Designing a minibinder against a Roseivirga DUF3575 domain-containing protein

The target, a DUF3575 domain-containing protein from Roseivirga (possibly one domain of it): MMKYLFSLYFSLLFSLNLRAQYVQEQPDSTSSNFPSFSIKYFPSHLVGHFPSHLFGAELMLNESLSLEGRYGRLIDRDVYDYDQTYYFNKSGFKSSLMLKLYMNKADLKKGAVASIFDSDGRDETFQPYLGVEFFYNQINHDRERTYKLSCGAACSYYSETVYGLTQNRWGGRLHLGFITPVAGPVFLDCSVGLGLMKWRVIADDRKPEDYEHQYGYNLEEDGGQSVIPAADLNIKVLFRIFR

The starting design, a 94-residue helical minibinder: GRKEKREKYKKHQKKLKELLKVLIKAAKKKIKEFEDVVEKYKDDLDDEEAVKKIKKALYRLIRDIMLLLALYFIGAQDNDDLIDEIVKYVKENF

This is the structural model for those sequences.
Amino acid sequence: MMKYLFSLYFSLLFSLNLRAQYVQEQPDSTSSNFPSFSIKYFPSHLVGHFPSHLFGAELMLNESLSLEGRYGRLIDRDVYDYDQTYYFNKSGFKSSLMLKLYMNKADLKKGAVASIFDSDGRDETFQPYLGVEFFYNQINHDRERTYKLSCGAACSYYSETVYGLTQNRWGGRLHLGFITPVAGPVFLDCSVGLGLMKWRVIADDRKPEDYEHQYGYNLEEDGGQSVIPAADLNIKVLFRIFR
Amino acid sequence: GRKEKREKYKKHQKKLKELLKVLIKAAKKKIKEFEDVVEKYKDDLDDEEAVKKIKKALYRLIRDIMLLLALYFIGAQDNDDLIDEIVKYVKENF
């Protein structure tokens, strides 16, 4: 497995070197305005029900088009969602690929909304982009739930149940975002993504048998799958490695 | 126990509210600075230089707001000492 990762890495580097050798070198600021390779950290993924240490890398494919990959591991931090629900023992990962188009570099005709963020294509101050993301996340965790159970007429008691969940979430999002400098080699890369995902839940069967079912099914209690909206807020700290 | 975890969680949430107040105050200051630039040049919008200055002020505001939001997310980790360092940084630099 390690040999294949090195081979893939060298193949990418070799391809980039051939592309760079083929393109005649020019002394303008366009080639220095975007790094050919950068790494990123995603502070915005430190919060929510499934926080993670999420890292990314971006490779420029040409002057306007790039490929960003991201991968991260879930943080085992307890999350309380009201007093009746408690998520813990978290594990898993988040992954995605995003194709990004930098609007200032692509000679695209812009509508009224995009013109607010319009800047000179050579200006690094503000670099808006569109993105198409495909993601796959696997989330494993336990859930604690308190159930009210009947023990006869006018009798009830409470039972605490802990059960395990495996959630697979995969789908796509469209992003609107931008990059802006902060200080020295540090940039911010911010985006909002909206889309759809397949949400599949595998739940352990540890619920009390005799609790009252509500009308319909709940995926986190019964398991199953559904297609639901998928939103993502990204604030990324970008570190430029290559020019 | 579980009671101890809930009390630690509540204490951390109180620290986060303190951080949020500091970040909102800094954001309001940066919004005011942008509004002052707009007020200074609002009657000269046919002047390309005036529009350029307003546009640059808007980009600085957006950058500053996004940086403050990133600091909030970093501070949302379960680490009260980190929150104290972020508060210090914001007060010194914003």
């Amino acid at each position: 497995m390690m040999k294949y990762l090195f081979s893939l890495y060298f193949s990418l580097l070799f391809s980039l070197n051939l592309r760079a050798q083929y393109v005649q070198e020019q002394p303008d600021s366009t080639s220095s305005n975007f790094p050919s390779f950068s790494i990123k950290y995603f502070p915005s993924h430190l919060v929510g029900h499934f926080p993670s240490h999420l890292f990314g890398a971006e490779l420029m494919l040409n002057e306007s088009l790039s490929l960003e990959g991201r991968y991260g591991r879930l943080i085992d931090r307890d999350v309380y969602d009201y007093d009746q629900t408690y998520y813990f023992n978290k594990s898993g990962f988040k992954s995605s690929l995003m194709l990004k188009l930098y609007m200032n570099k692509a000679d695209l005709k812009k509508g009224a909304v995009a013109s607010i963020f319009d800047s000179d294509g050579r200006d690094e101050t503000f670099q808006p982009y569109l993105g198409v993301e495909f993601f796959y996340n696997q989330i494993n965790h336990d859930r604690e739930r308190t159930y009210k159970l009947s023990c006869g007429a006018a009798c009830s008691y409470y039972s605490e149940t802990v059960y395990g969940l495996t959630q697979n979430r995969w789908g796509g999002r469209l992003h609107l975002g931008f990059i802006t400098p902060v200080a020295g080699p540090v940039f911010l890369d911010c985006s909002v993504g909206l889309g759809l995902m397949k949400w599949r839940v595998i739940a352990d069967d540890r619920k009390p048998e005799d609790y009252e079912h509500q009308y319909g099914y709940n995926l986190e209690e019964d398991g199953g799958q559904s297609v639901i909206p998928a939103a993502d807020l990204n604030i990324k700290v970008l570190f430029r490695i290559f020019r | 126990g579980r009671k101890e975890k809930r009390e630690k969680y509540k204490k951390h949430q109180k620290k986060l509210k303190e951080l949020l107040k500091v970040l909102i105050k800094a954001a309001k200051k940066k919004i005011k600075e942008f509004e002052d630039v707009v007020e200074k040049y609002k009657d000269d919008l046919d002047d390309e230089e005036a529009v350029k200055k307003i546009k640059k002020a808007l980009y600085r505001l957006i950058r500053d707001i996004m940086l403050l939001l990133a600091l909030y997310f970093i501070g949302a980790q379960d680490n009260d000492d980190l929150i104290d360092e972020i508060v210090k940084y914001v007060k010194e630099n914003f």

All structures and binding effects described here were inferred by computation, and none was observed experimentally.

The site had a polar part and a largely hydrophobic part. In the first, binder helix 1 formed salt bridges from R2, K5 and R6 to acidic target residues, and rested Y9 on target Y80. In the second, helix 2 laid I62, M66 and L69 across target strand residues F178, C190 and I235, with F73, I74 and the loop residue Q77 around the target's short helix at P43, S44 and L46. Each mutant was built on, and compared with, the best design so far, called the reference. Substitutions always refer to the binder.

Mutant 1. Think of Y9E/L69Y as a predicted downgrade to binding. Y9 in helix 1 had lain against target Y80, whereas glutamate found no lasting partner. In helix 2, the new tyrosine still met target I235. The binder shifted, picking up contacts with target S7, F10 and F14 while K55 lost its hydrogen bond to the target backbone. Trading a ring for a negative charge beside an acidic stretch was a plausible cause, but either substitution could have contributed.

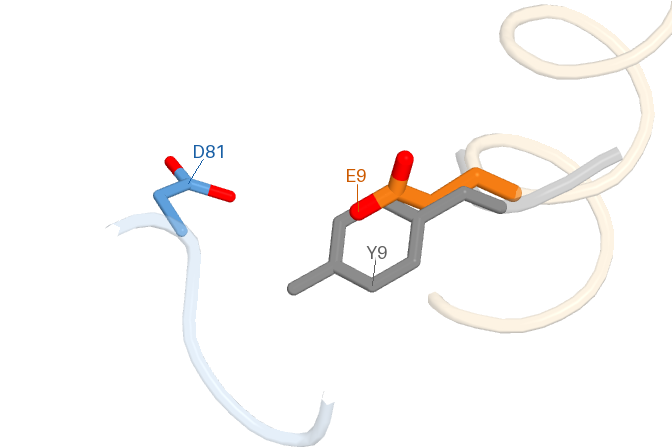
Y9E near target D81, with the old binder laid onto the new pose, the old side chain gray, the new one orange and target residues blue. Each close-up shows one of several predicted models, with close polar atoms joined by dashes; the text counts only contacts that most of the models share.

Mutant 2. Carrying Y59F, the binder formed a modelled interaction about as strong as the reference's. The helix 2 tyrosine had hydrogen-bonded to the backbone of target D118 and touched S119 and F126. In a shifted pose, phenylalanine kept F126 and added F117. The hydroxyl therefore looked dispensable, or was offset by the new aromatic contact. The starting design remained the reference.

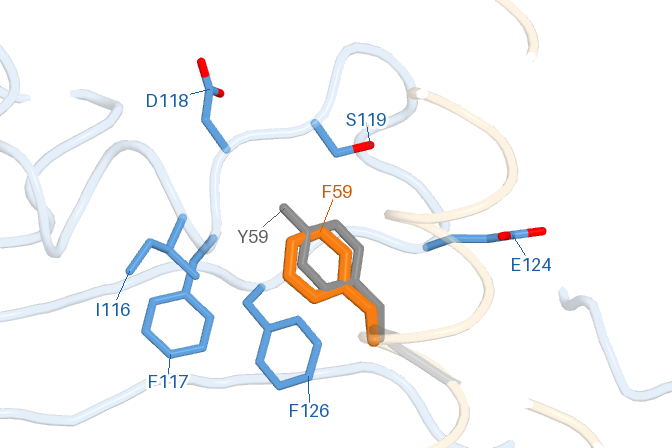
Y59F beside target F117, D118, S119 and F126, with the old binder laid onto the new pose.

Mutant 3. Predicted binding strength for L67T/I74L was higher than for the reference. Both positions lay in helix 2. Residue 67 only grazed target V182 and L188 before and after, while leucine at 74 extended isoleucine's contact with target P43 to F10 and Y41. As the binder resettled, Y9 hydrogen-bonded to the backbone of target D81, the A76 backbone bonded to target R77, and K55 lost its backbone bond. Leucine may have fitted the aromatic surroundings better, although its effect was not isolated. Both substitutions were carried forward.

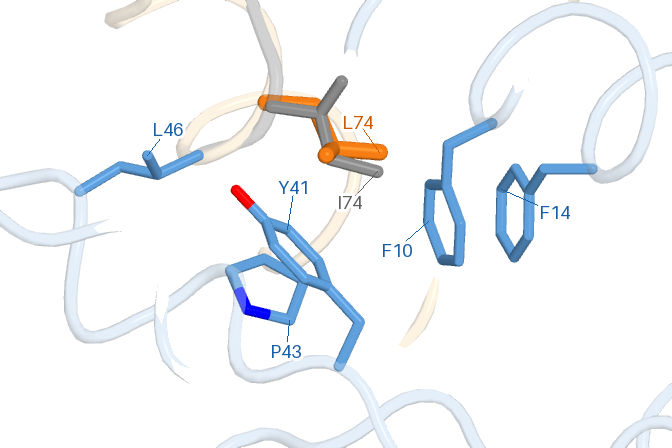
I74L among target F10, Y41 and P43, with the old binder laid onto the new pose.

Mutant 4. Y9H/L69A amounted to a downgrade in computed binding. Histidine kept tyrosine's contact with target Y80 and made hydrogen bonds to target D81 and the D78 backbone, but alanine hardly reached target I235, which leucine had covered. Elsewhere, binder Q13 bonded to the target V79 backbone and R63 left target T180. The added polar bonds may not have repaid the lost hydrophobic packing, though the two substitutions could not be separated.

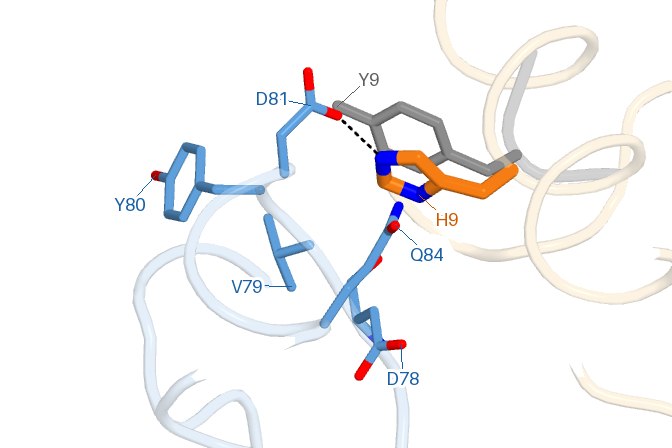
Y9H beside target D78, V79, Y80 and D81.

Mutant 5. With K5E/H12Q, both in helix 1, the predicted interaction was weaker than the reference's. K5 had formed a salt bridge with target D78, and glutamate put a like charge there instead. Glutamine lost the faint contact H12 had made with target R77, which also parted from binder D78 as the pose moved. Charge repulsion was the likeliest explanation, although a role for H12Q could not be excluded.

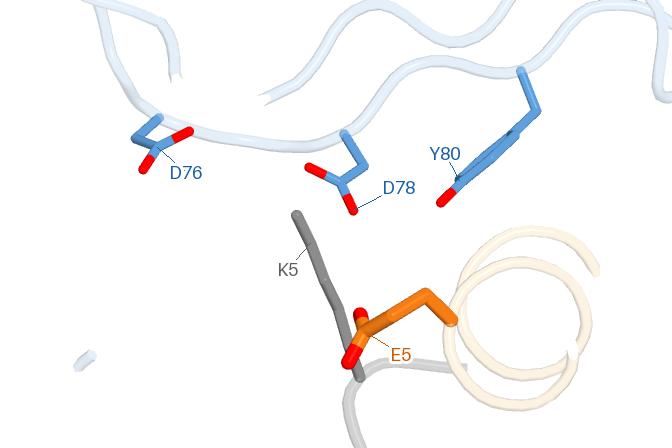
K5E near target D76, D78 and Y80.

Mutant 6. Computed binding strength for D78Y was lower than for the reference. This binder loop residue lay against target R77 as either aspartate or tyrosine, and K55 gained a bond to the target D120 backbone, so the contacts did not explain the decline. Aspartate may have helped by offsetting the arginine's charge or by shaping the binder's loop.

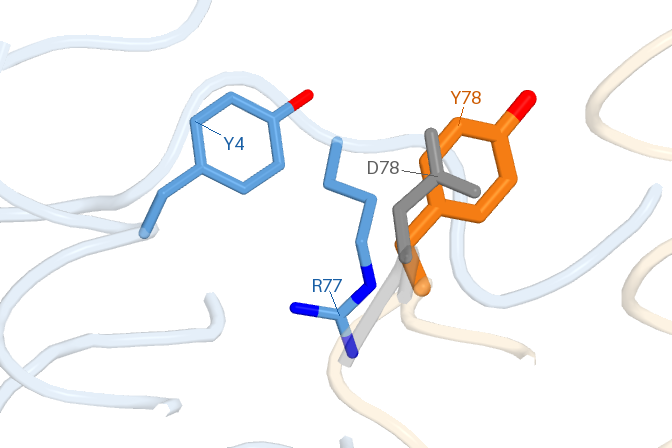
D78Y near target Y4 and R77.

Mutant 7. L74F came out as neutral for predicted binding. Phenylalanine kept leucine's contacts with target Y41 and P43 and exchanged target F10 for Y9 and L46, while binder R63 lost touch with target T180. The patch evidently had room for a ring, with no clear benefit in this background, and the reference kept its leucine.

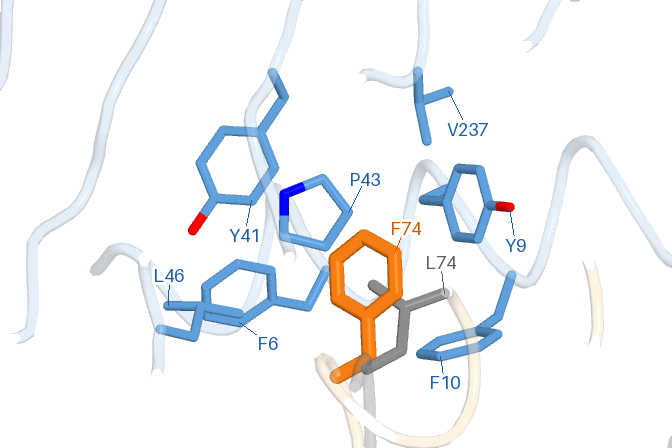
L74F among target Y9, F10, Y41, P43 and L46.

Mutant 8. Carrying L82P, the binder was expected to hold the target less tightly than the reference did. This helix 3 position was peripheral: leucine brushed target S11 and proline brushed F10. Since proline lacks the backbone NH that helices use for hydrogen bonding, the cost may have arisen within the binder's own fold.

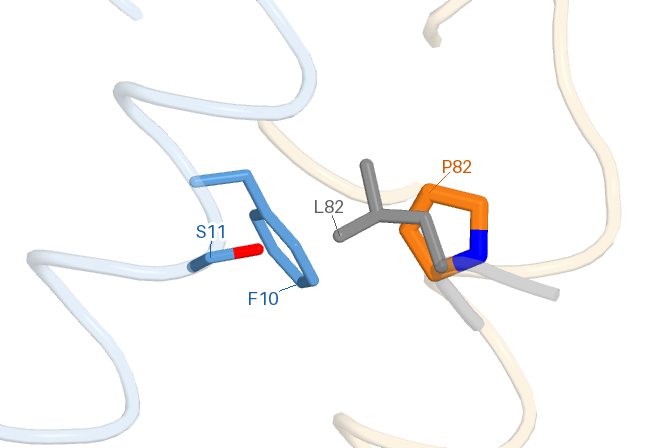
L82P near target F10 and S11.

Mutant 9. Predicted binding for R63V fell far below that of the reference. Arginine in helix 2 had rested on target T180, but the valine mutant could not be placed reliably, so its contacts offered no explanation. Losing T180 alone seemed insufficient, since mutant 7 had done so without penalty. The loss of a long, charged side chain or valine's poor fit to helices may have mattered.

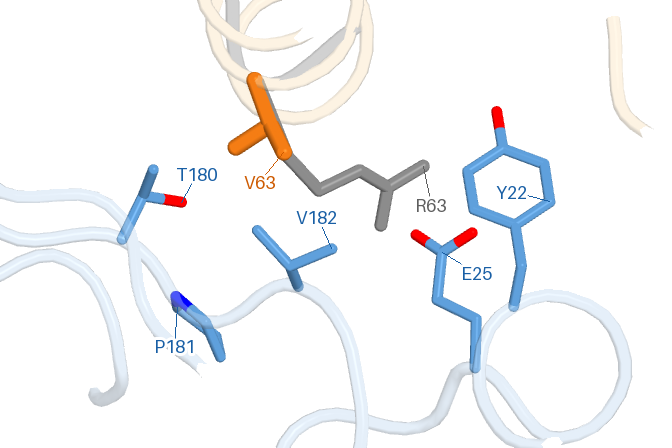
R63V near target T180, P181 and V182, with the mutant laid onto the earlier design's pose.

Mutant 10. Think of M66V as a large downgrade to modelled binding. Methionine had reached from helix 2 to target F178 and C190. Valine kept C190 and met L188 and I235, but lost F178, and the binder shifted, bringing Y59 against target F117. A long, flexible side chain probably filled this surface in a way that a short, branched one could not, hydrophobic though both were.

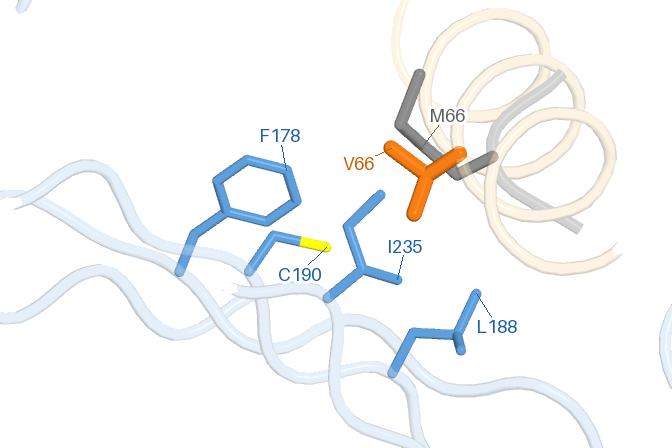
M66V among target F178, L188, C190 and I235.

Mutant 11. With F73Y/Q77A, the computed interaction was weaker than the reference's. Tyrosine retained phenylalanine's contacts with target P43, S44, V47 and I235. Alanine gave up glutamine's hydrogen bond to target S7 and its packing against L46, touching F6 instead, and binder L82, E85 and Y89 gained contacts with target F10 or F14. A hydroxyl in a mostly nonpolar pocket, the loss of L46, or both could have been responsible.

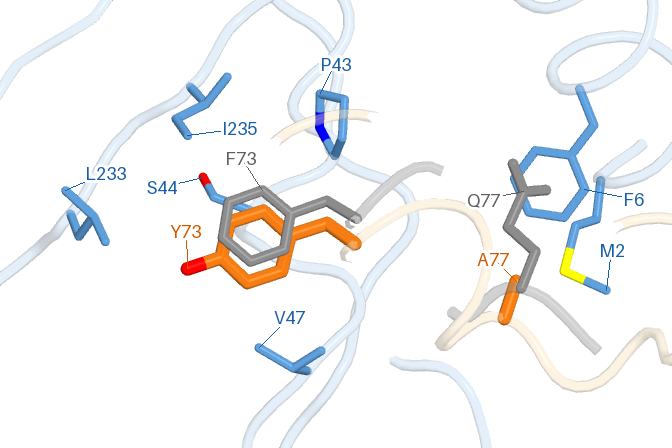
F73Y and Q77A with target F6, P43, S44, V47 and I235.

Mutant 12. Modelled binding strength for R63H/A76E was lower than for the reference. Histidine exchanged arginine's contact with target T180 for V182 and a bond to the P181 backbone. Glutamate, near the end of helix 2, kept alanine's backbone bond to target R77 and added a salt bridge to it and packing on V47. These apparent gains left the result unexplained. Removing R63 again, or paying to strip water from the glutamate, were both possible costs.

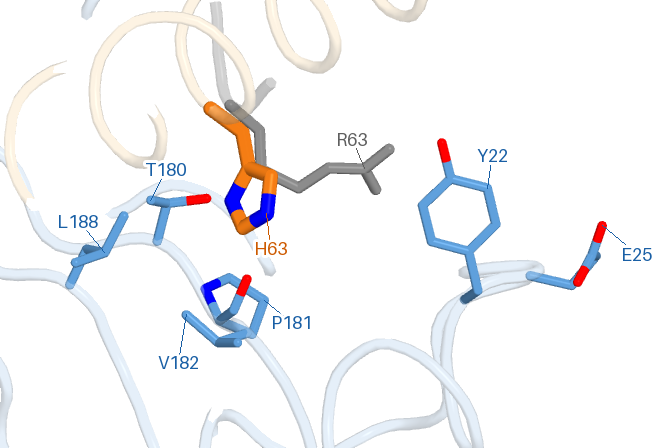
R63H near target T180, P181 and V182.

Mutant 13. Q77L was an upgrade to predicted binding. Leucine dropped glutamine's hydrogen bond to target S7 and stayed against L46, which binder A76 now also touched, while binder D78 left target R77. Because this substitution came alone, the gain belonged to it, probably because a nonpolar side chain suited L46 better than an amide did. This mutant became the reference.

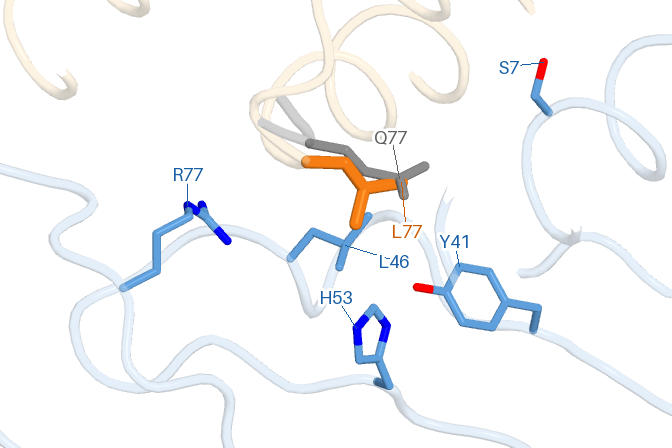
Q77L with target S7, L46 and R77.

Mutant 14. Carrying Y9W/E48D, the binder formed a predicted interaction that roughly matched the reference's. Like tyrosine, tryptophan lay against target D78, Y80 and D81, but its hydrogen bond went to the backbone of V79 in place of D81. Residue 48 in helix 2 stayed clear of the target in both forms. Binder R6 and Y59 gained contacts with target Q84 and F117, respectively. The larger ring appeared to be tolerated, but neither substitution was kept.

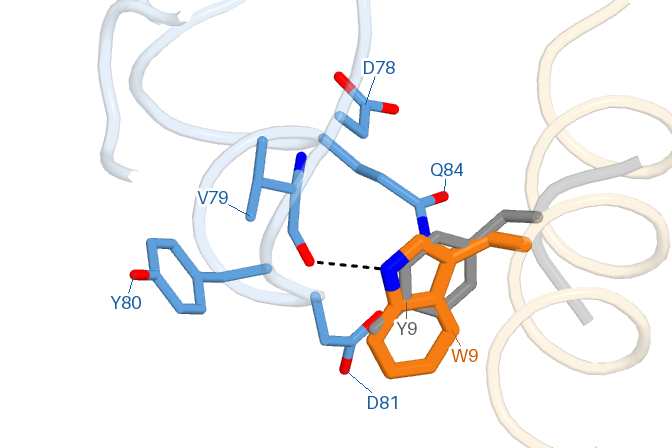
Y9W beside target D78, V79, Y80 and D81.

Mutant 15. Expected binding strength for Y9W/L74F/D81E was higher than for the reference. Tryptophan made the same contacts as in mutant 14. Leucine at 74 had by now been touching only target P43, and phenylalanine added Y41 and V237. Binder residue 81, in helix 3, had no stable target contact before or after. Each ring had appeared earlier in a neutral mutant, so the gain could have come from their combination, the changed background or an indirect effect of D81E. All three were carried forward.

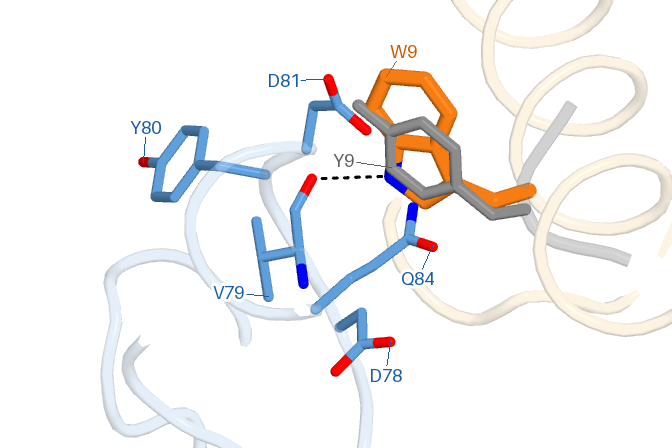
Y9W against target D78, V79, Y80 and D81.

Mutant 16. Think of R6K/I62N/F73S as a downgrade to computed binding. Lysine preserved arginine's salt bridge with target D81 but lost Q84. Asparagine kept isoleucine's contact with target F178 but lost F126. Serine held only target P43, leaving S44, V47 and I235, which phenylalanine had covered, and the binder shifted. Thinner hydrophobic packing along helix 2 was the probable cause, although no single substitution could be blamed.

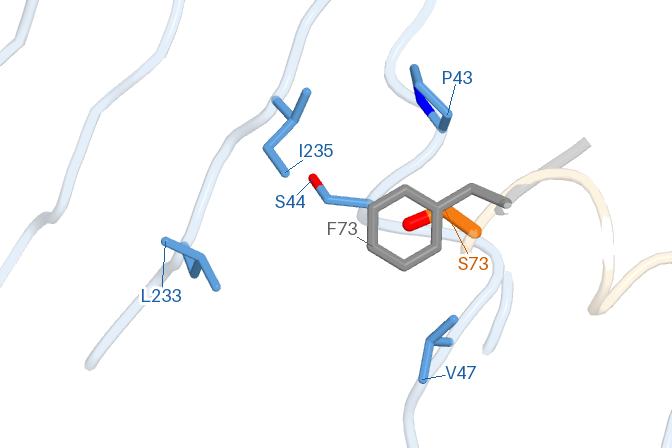
F73S among target P43, S44, V47 and I235.

The best design overall was mutant 15, which differed from the start by Y9W/L67T/I74F/Q77L/D81E. It was predicted to bind far better than the starting design, with a confidently modelled interface.

Its sequence: GRKEKREKWKKHQKKLKELLKVLIKAAKKKIKEFEDVVEKYKDDLDDEEAVKKIKKALYRLIRDIMTLLALYFFGALDNDELIDEIVKYVKENF

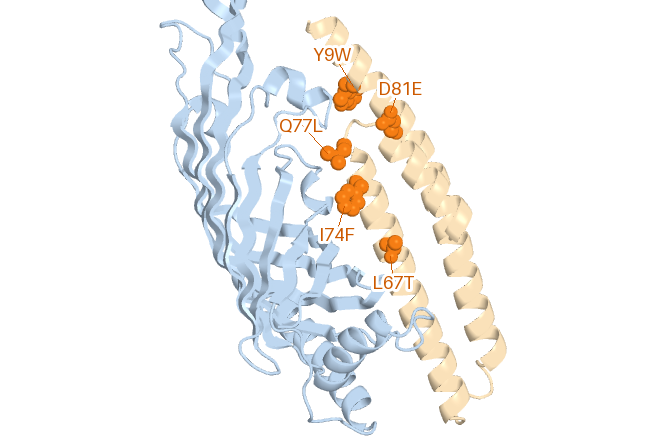
The whole final complex, with the target pale blue, the binder pale orange and side chains that differ from the start as orange spheres.

The predictions favored a binder with a hydrophobic stripe along helix 2: an aromatic at 59 against target F126, isoleucine at 62 on F126 and F178, methionine at 66 on F178 and C190, leucine at 69 on I235, and phenylalanine at 73 by P43, S44 and V47. Beyond these, they favored leucine or phenylalanine at 74 near target Y41 and P43, and leucine at 77 on L46. On helix 1, the favored pattern was positive charge at 2, 5 and 6, facing target E144, D78 and D81, with a large aromatic at 9 on Y80. Single substitutions supported M66 and L77 most directly, and also argued for keeping binder R63 and D78, for less clear reasons. The other preferences rested mainly on contacts or combined substitutions.

The predictions disfavored valine at 63 or 66 most strongly, and also proline at 82. Mutants with acids facing the target's acidic stretch, or with small or polar residues in the stripe, likewise fared worse, and extra hydrogen bonds or salt bridges did not by themselves bring better predicted binding.